Designing a minibinder against RecX

The target is the regulatory protein RecX from Chloroflexota.

Target sequence: MTTSYDPNKTTERAFLEAIKYISYRPRTEHETRTKLLKSNFQSKVVETTITRCYENNLLNDHQFATLWVESRSNSNPKSIFLIKRELMEKGINREISTAATQSISDEQNIIKATHKKSRSIRHLSKDQFNKKLTNHLLRKGFNIHLIQKVTCEAWTNRNNN

Starting binder: DIASRILSYLRQFWEEKAAEAARAGEDEDDDEAPLYAMSGSGSFNLPERLQKILSPAEVLRVLGPRVIKYLRESGQDAEADEIEAELRAL

Co-folded model of the target and the binder:
Amino acid sequence: MTTSYDPNKTTERAFLEAIKYISYRPRTEHETRTKLLKSNFQSKVVETTITRCYENNLLNDHQFATLWVESRSNSNPKSIFLIKRELMEKGINREISTAATQSISDEQNIIKATHKKSRSIRHLSKDQFNKKLTNHLLRKGFNIHLIQKVTCEAWTNRNNN
Amino acid sequence: DIASRILSYLRQFWEEKAAEAARAGEDEDDDEAPLYAMSGSGSFNLPERLQKILSPAEVLRVLGPRVIKYLRESGQDAEADEIEAELRAL
């Protein structure tokens, strides 16, 4: 197509700008594209820069999604629905989000979330414990059926581990 | 060298953010906490990657200002002053 622009200076500036942006924290392709467009680089330069970031292992949306899901299953357990919504908000496409979540389950994640929350509220009365636990699990995106199953035993088991 | 030190401070910044996220816990939906936990993972080792693709002058020019800001916010003014002096000498 066109080869008449001055690509060396402009693409180097865009690449260094992308590096500066990524140096603060891991970014998705979408986030990086958006940042470069807001910095007034032409679309052609932006796409060249995104490709160069991938070639240098500075961007990897599959790896991003995998690591995000690990965090949201272990450190801060959430439902698959919320995890997928968070990934979509970061610009990860549906195919990648589905692949990244296919090895986890809401049944596993709610058990982890219940154990973590129960430890911090074990001192409360039964009514307060059940209320706080239920509200916590609702905020983590779990459905009411599943919440009711785990809260049935949670008070009794609050001192386990 | 100064470039290696800048990359080391960048790693330190990410490690501190990951530790803050782990300690703060859990009822807050912090959109950035998982990202800093990623930086503690061996799978995403940005400073080593940047060392391979940037010259020392580029590390100082591109990453120096960010690291200076981090150092000043953490009370490490002497270290920030050293980097500022090197950046100005460029």

None of these binders was made or tested, so all structures and binding effects are predictions.

Trial 1. In the starting binder, our first baseline, Phe13, Tyr36 and Arg66 surround target Tyr24, while Ile53 rests against target Phe15, Asn56 and Leu58. What do Phe13Lys, Tyr36Trp, Ile53His and Arg66Phe do together?

Result: They are expected to hurt greatly, and no reliable binding position emerges. Disturbing two packing sites at once may be the cause.

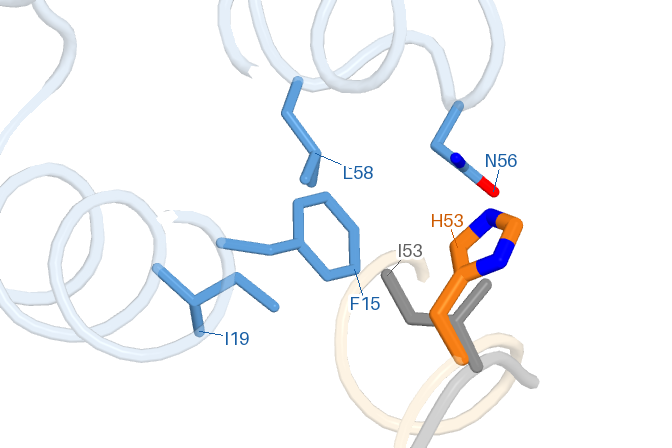
Ile53His overlaid on the baseline pose, with the old side chain gray, the new one orange, and target Phe15, Ile19, Asn56 and Leu58 blue. Each close-up shows one of several predicted models, with close polar atoms joined by dashes; the text goes by what most predictions agree on, which may be fewer bonds.

Trial 2. Binder Phe13 touches target Tyr24, Glu32 pairs with target Arg25, Leu50 meets target Ile19, and Leu63 grazes target Ser23. What about Phe13Trp, Glu32Arg, Leu50Pro and Leu63Val?

Result: The modelled interaction gets far weaker, with no dependable pose. Arginine probably repels target Arg25, and proline may break the binder's third helix.

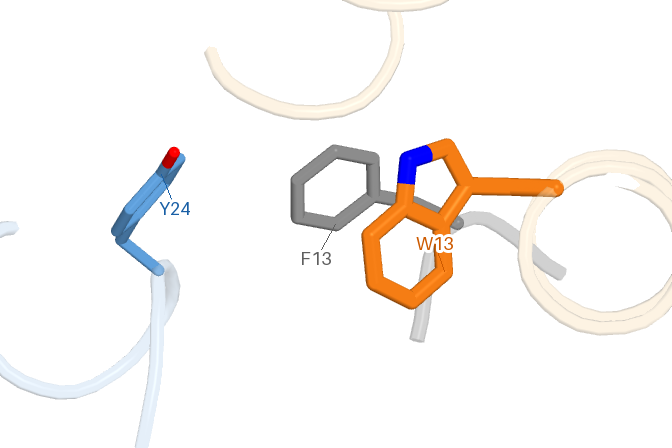
Phe13Trp overlaid on the baseline pose beside target Tyr24.

Trial 3. Binder Tyr36 hydrogen-bonds to target Tyr24, and binder Ile53 and Leu54 cover a patch including target Phe15, Ile19 and Leu58. How do Tyr36Met, Ile53Gln and Leu54Glu fare?

Result: The set is computed to be highly unfavorable, leaving the binder's placement uncertain. Polar side chains likely suit that greasy patch poorly.

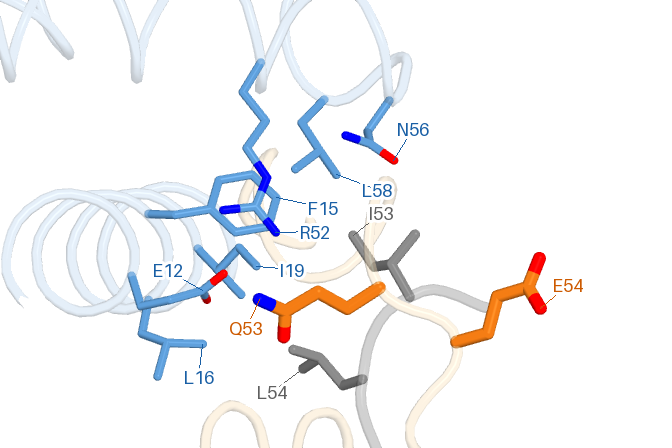
Ile53Gln and Leu54Glu overlaid on the baseline pose near target Phe15, Leu16, Ile19 and Leu58.

Trial 4. The backbone of binder Glu26 bonds to target Lys140, Tyr36 lies on target Tyr24 and Arg25, and Val62 on target Leu16 and Lys20. What follows from Glu26Asp, Tyr36Asp and Val62Pro?

Result: These edits are expected to hurt badly, and no convincing complex forms. Losing an aromatic ring and putting proline in the fourth helix are both plausible causes.

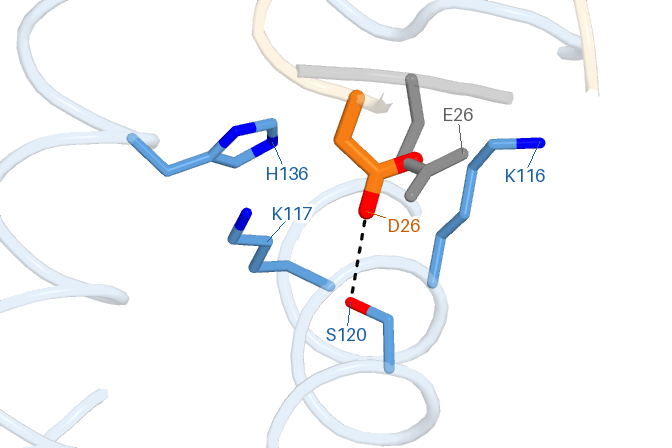
Glu26Asp with target Lys116, Lys117, Ser120 and His136.

Trial 5. Binder Asp27 engages target Lys117 and His136, Pro34 leans on target Trp68, and binder Gly42 has no lasting partner. Do Asp27Glu, Pro34Glu and Gly42Thr matter?

Result: Predicted binding is about unchanged, so the baseline stays. Glu34 keeps target Trp68 and adds bonds to target Ser71 and Arg72, while Glu27 loses target His136. Gains and losses may cancel.

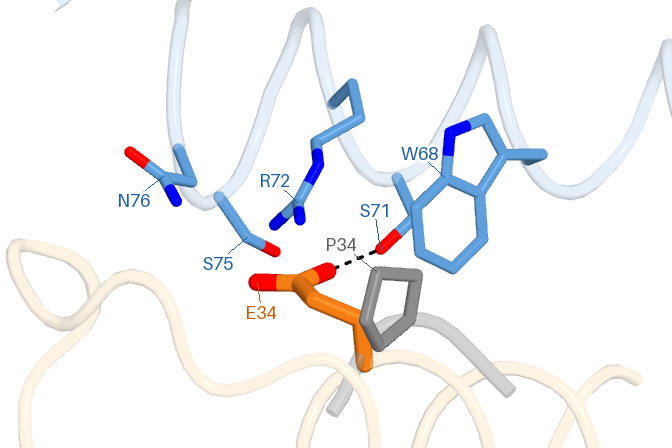
Pro34Glu with target Trp68, Ser71 and Arg72.

Trial 6. Leu35, in the binder's second helix, nestles among target Arg25, Phe64 and Trp68. Binder loop residues Phe44 and Leu54 touch target Pro26 and Ile19, respectively. What happens with Leu35Thr, Phe44Val and Leu54Val?

Result: The modelled interaction becomes much weaker. The binder shifts, and the new residues make faint contact at most, probably because they are too short to reach.

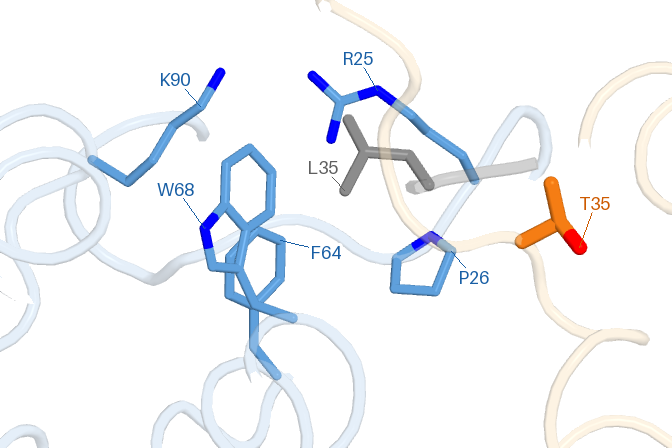
Leu35Thr with target Arg25, Pro26, Phe64 and Trp68.

Trial 7. Binder Glu26 contacts target Lys140, Glu32 and Leu35 share target Arg25, and Leu50 covers target Ile19. Where do Glu26Arg, Glu32Tyr, Leu35Ala and Leu50Arg lead?

Result: They are computed to be very unfavorable, and the pose is unresolved. Removing a salt bridge and nonpolar packing while adding positive charge near a basic surface could explain it.

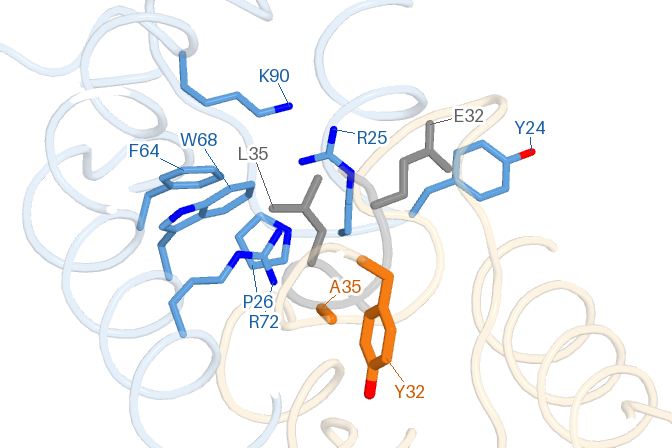
Leu35Ala and Glu32Tyr with target Arg25, Phe64 and Trp68.

Trial 8. Binder Asp27 reaches target Lys117 and His136, Val62 spans target Leu16 and Lys20, and Leu63 skims target Ser23. What would you expect of Asp27Glu, Val62Phe and Leu63Met?

Result: The combination is expected to hurt. Glu27 pairs with target Lys117 and Arg139, and Met63 settles on target Ser23, but Phe62 loses target Lys20 and binder Leu50 leaves target Ile19. The bulky ring may displace neighboring packing.

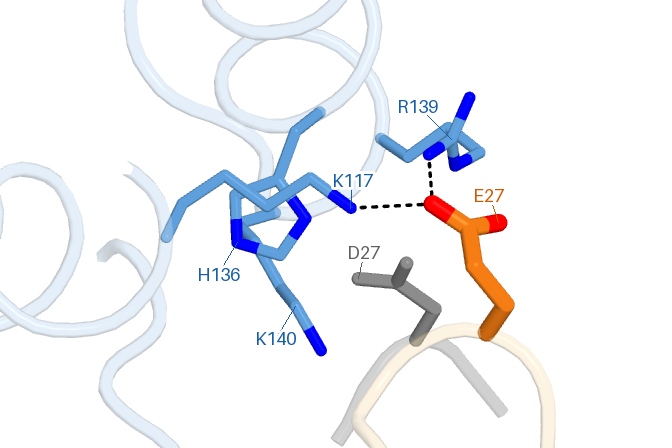
Asp27Glu with target Lys117, His136 and Arg139.

Trial 9. Binder Leu35 and Met38 share target Trp68, with Met38 also on target Pro26 and Leu67, while Leu63 brushes target Ser23. How about Leu35Trp, Met38Val and Leu63Asn?

Result: A far weaker interaction is modelled. Trp35 spreads onto target Pro26 and Leu67, and Asn63 bonds to target Ser23, but Val38 retains only target Leu67. The new contacts apparently cannot make up for packing lost here and elsewhere.

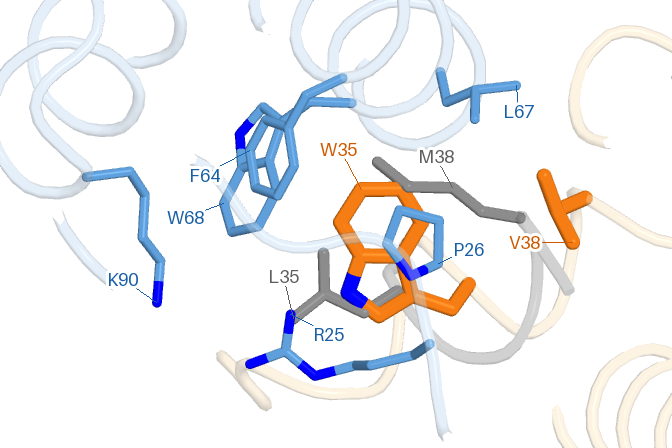
Leu35Trp and Met38Val with target Pro26, Phe64, Leu67 and Trp68.

Trial 10. Binder Glu26, Leu35, Leu54 and Arg66 have partners including target Lys140, Trp68, Ile19 and Tyr24, respectively. What comes of Glu26Asn, Leu35Pro, Leu54His and Arg66Leu?

Result: This is computed to be strongly unfavorable, with no trustworthy pose. Proline may distort the second helix, though its effect is not isolated.

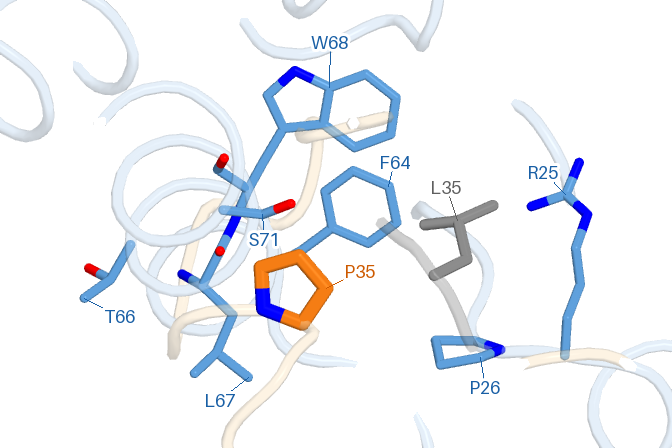
Leu35Pro overlaid on the baseline pose near target Arg25, Phe64 and Trp68.

Trial 11. Binder Phe13 sits on target Tyr24, while binder Glu26 and Ser43 bond through their backbones to target Lys140 and Gln63, respectively. What do Phe13Tyr, Glu26Asp and Ser43Gly bring?

Result: They are expected to help, and this design becomes the baseline. Gly43 keeps the backbone bond and binder Phe44 gains target Phe64, yet Tyr13 has no stable partner and Asp26 only grazes target Lys116. Glycine may let the loop settle, but the contacts do not clearly explain the gain.

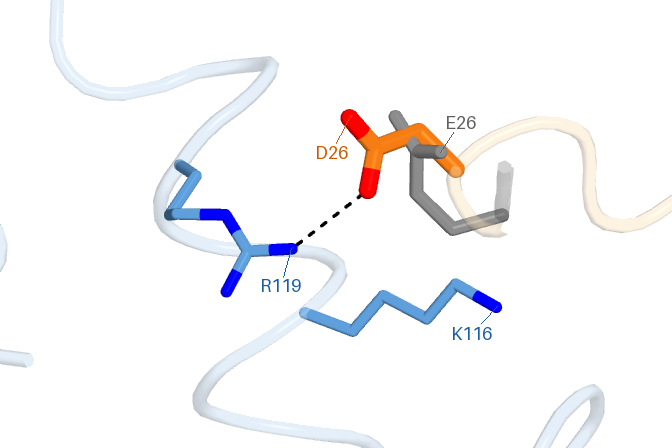
Glu26Asp near target Lys116 and Arg119, with the earlier binder overlaid on the variant's pose.

Trial 12. Binder Met38 and Phe44 now share target Phe64 and Leu67, and Ile53 still meets target Phe15, Asn56 and Leu58. How do Met38Phe, Phe44Tyr and Ile53Met compare?

Result: The modelled interaction gets weaker. Met53 keeps the same partners, but Phe38 loses steady contact and Tyr44 holds only target Pro26. A rigid ring at position 38 may fit less well than flexible methionine.

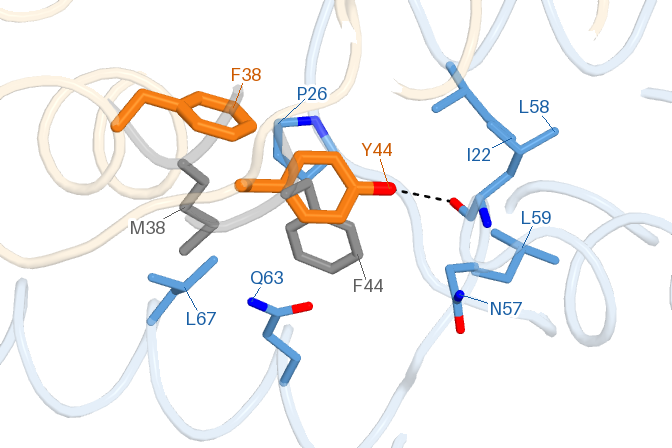
Phe44Tyr and Met38Phe with target Ile22, Pro26, Gln63 and Leu67.

Trial 13. Binder Leu35 lies by target Trp68, Arg49 by target Asn57, Ile53 by target Phe15, and Leu63 just reaches target Ser23. What is the effect of Leu35Met, Arg49Gln, Ile53Leu and Leu63Ser?

Result: The set is computed to be roughly neutral and is not kept. Met35 and Leu53 preserve the old contacts, Gln49 moves to target Leu58, and Ser63 has no steady partner. Similarly sized nonpolar residues seem tolerated at 35 and 53.

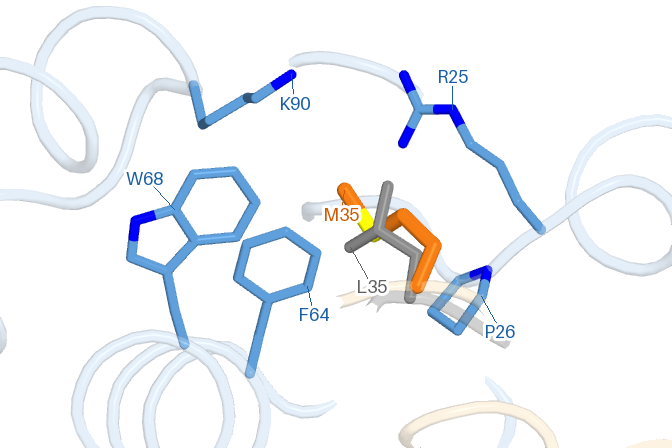
Leu35Met with target Arg25, Phe64 and Trp68.

Trial 14. Binder Trp14 contacts target Ser23 and Tyr24, Pro34 now touches target Ser71, Leu35 sits among target Arg25, Phe64 and Trp68, and Arg49 meets target Asn57. What about Trp14Tyr, Pro34Thr, Leu35Tyr and Arg49Lys?

Result: The modelled interaction gets stronger, making this the baseline. Tyr35 keeps leucine's packing and hydrogen-bonds to target Arg25 and Lys90. Thr34 touches target Trp68 and bonds to target Arg72, while Tyr14 and Lys49 bond to the target backbone at Ser23 and Asn57, respectively. Combining packing with hydrogen bonds probably helps, though no single edit can be credited.

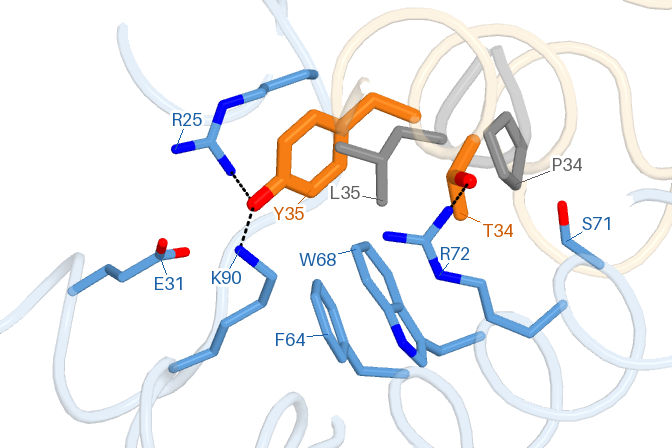
Leu35Tyr and Pro34Thr with target Arg25, Phe64, Trp68, Arg72 and Lys90.

Trial 15. Binder Thr34 engages target Trp68 and Arg72, Phe44 covers target Ile22 and Pro26, and Ile53 meets target Phe15, Asn56 and Leu58. How do Thr34His, Phe44Asn and Ile53Gln fare?

Result: They are expected to hurt severely. His34 bonds to target Ser71 and Arg72, and Gln53 to target Asn56, but Gln53 loses target Leu58 and Asn44 hardly reaches target Pro26. Lost nonpolar packing likely outweighs the added bonds.

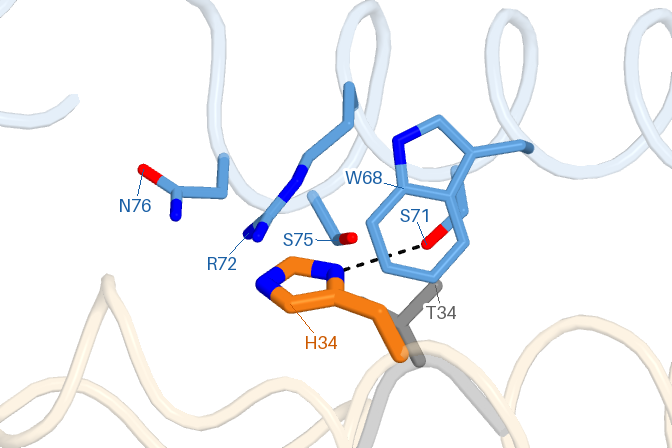
Thr34His with target Trp68, Ser71 and Arg72.

Trial 16. Binder Asp26 lightly brushes target Ser75 and Lys116, as Asp30 does target Arg72 and Leu63 does target Ser23. What happens with Asp26Glu, Asp30Gly and Leu63Phe?

Result: The change is computed to be unfavorable. Glu26 has no lasting partner, the Gly30 backbone bonds to target Arg72, and Phe63 rests on target Ile19 and Ser23. These contacts leave the decline unexplained.

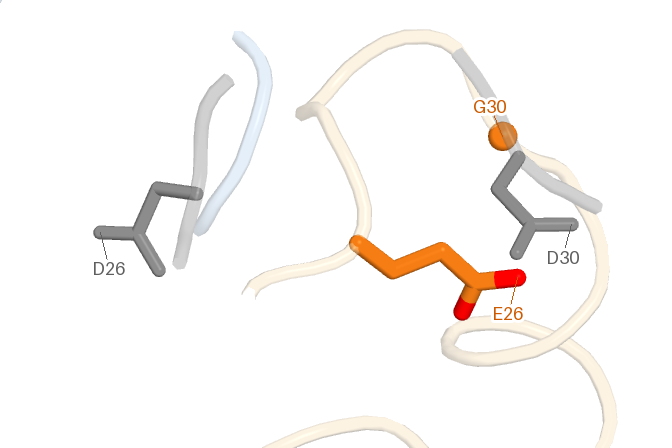
Asp26Glu and Asp30Gly, with the earlier binder overlaid on the variant's pose and no target residue near enough to draw.

The best design by prediction comes from trial 14 and carries Phe13Tyr, Trp14Tyr, Glu26Asp, Pro34Thr, Leu35Tyr, Ser43Gly and Arg49Lys.

Final binder: DIASRILSYLRQYYEEKAAEAARAGDDEDDDEATYYAMSGSGGFNLPEKLQKILSPAEVLRVLGPRVIKYLRESGQDAEADEIEAELRAL

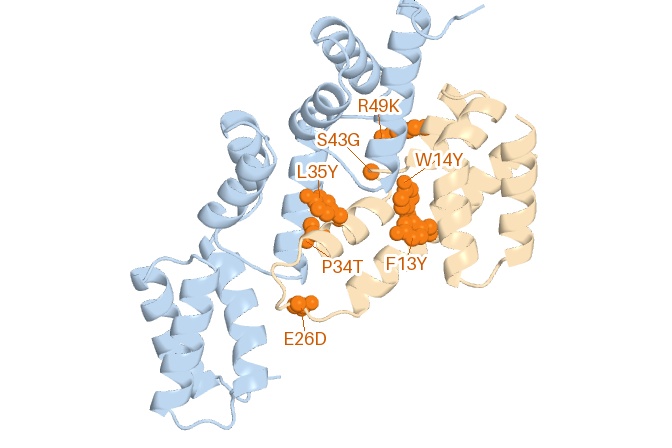
The final complex, with the target pale blue, the binder pale orange, and side chains that differ from the start as orange spheres.

So what does RecX want from a binder? Because edits always came in groups, each preference is an inference. Around target Arg25, Pro26, Phe64, Leu67 and Trp68, the predictions favor tyrosine at binder position 35, which both packs and hydrogen-bonds, with flexible methionine at 38 and phenylalanine at 44. Against target Phe15, Leu16, Ile19 and Leu58, they favor aliphatic side chains at binder positions 50, 53, 54 and 62.

Around these patches, they favor threonine at 34, glycine at 43, backbone-bonding side chains at 14 and 49, and acidic binder residues facing target Arg72, Lys78 and Lys90. They argue against new prolines within helices, small residues at 35, replacing binder Tyr36, and trading nonpolar packing for polar groups at 44, 50, 53 or 54.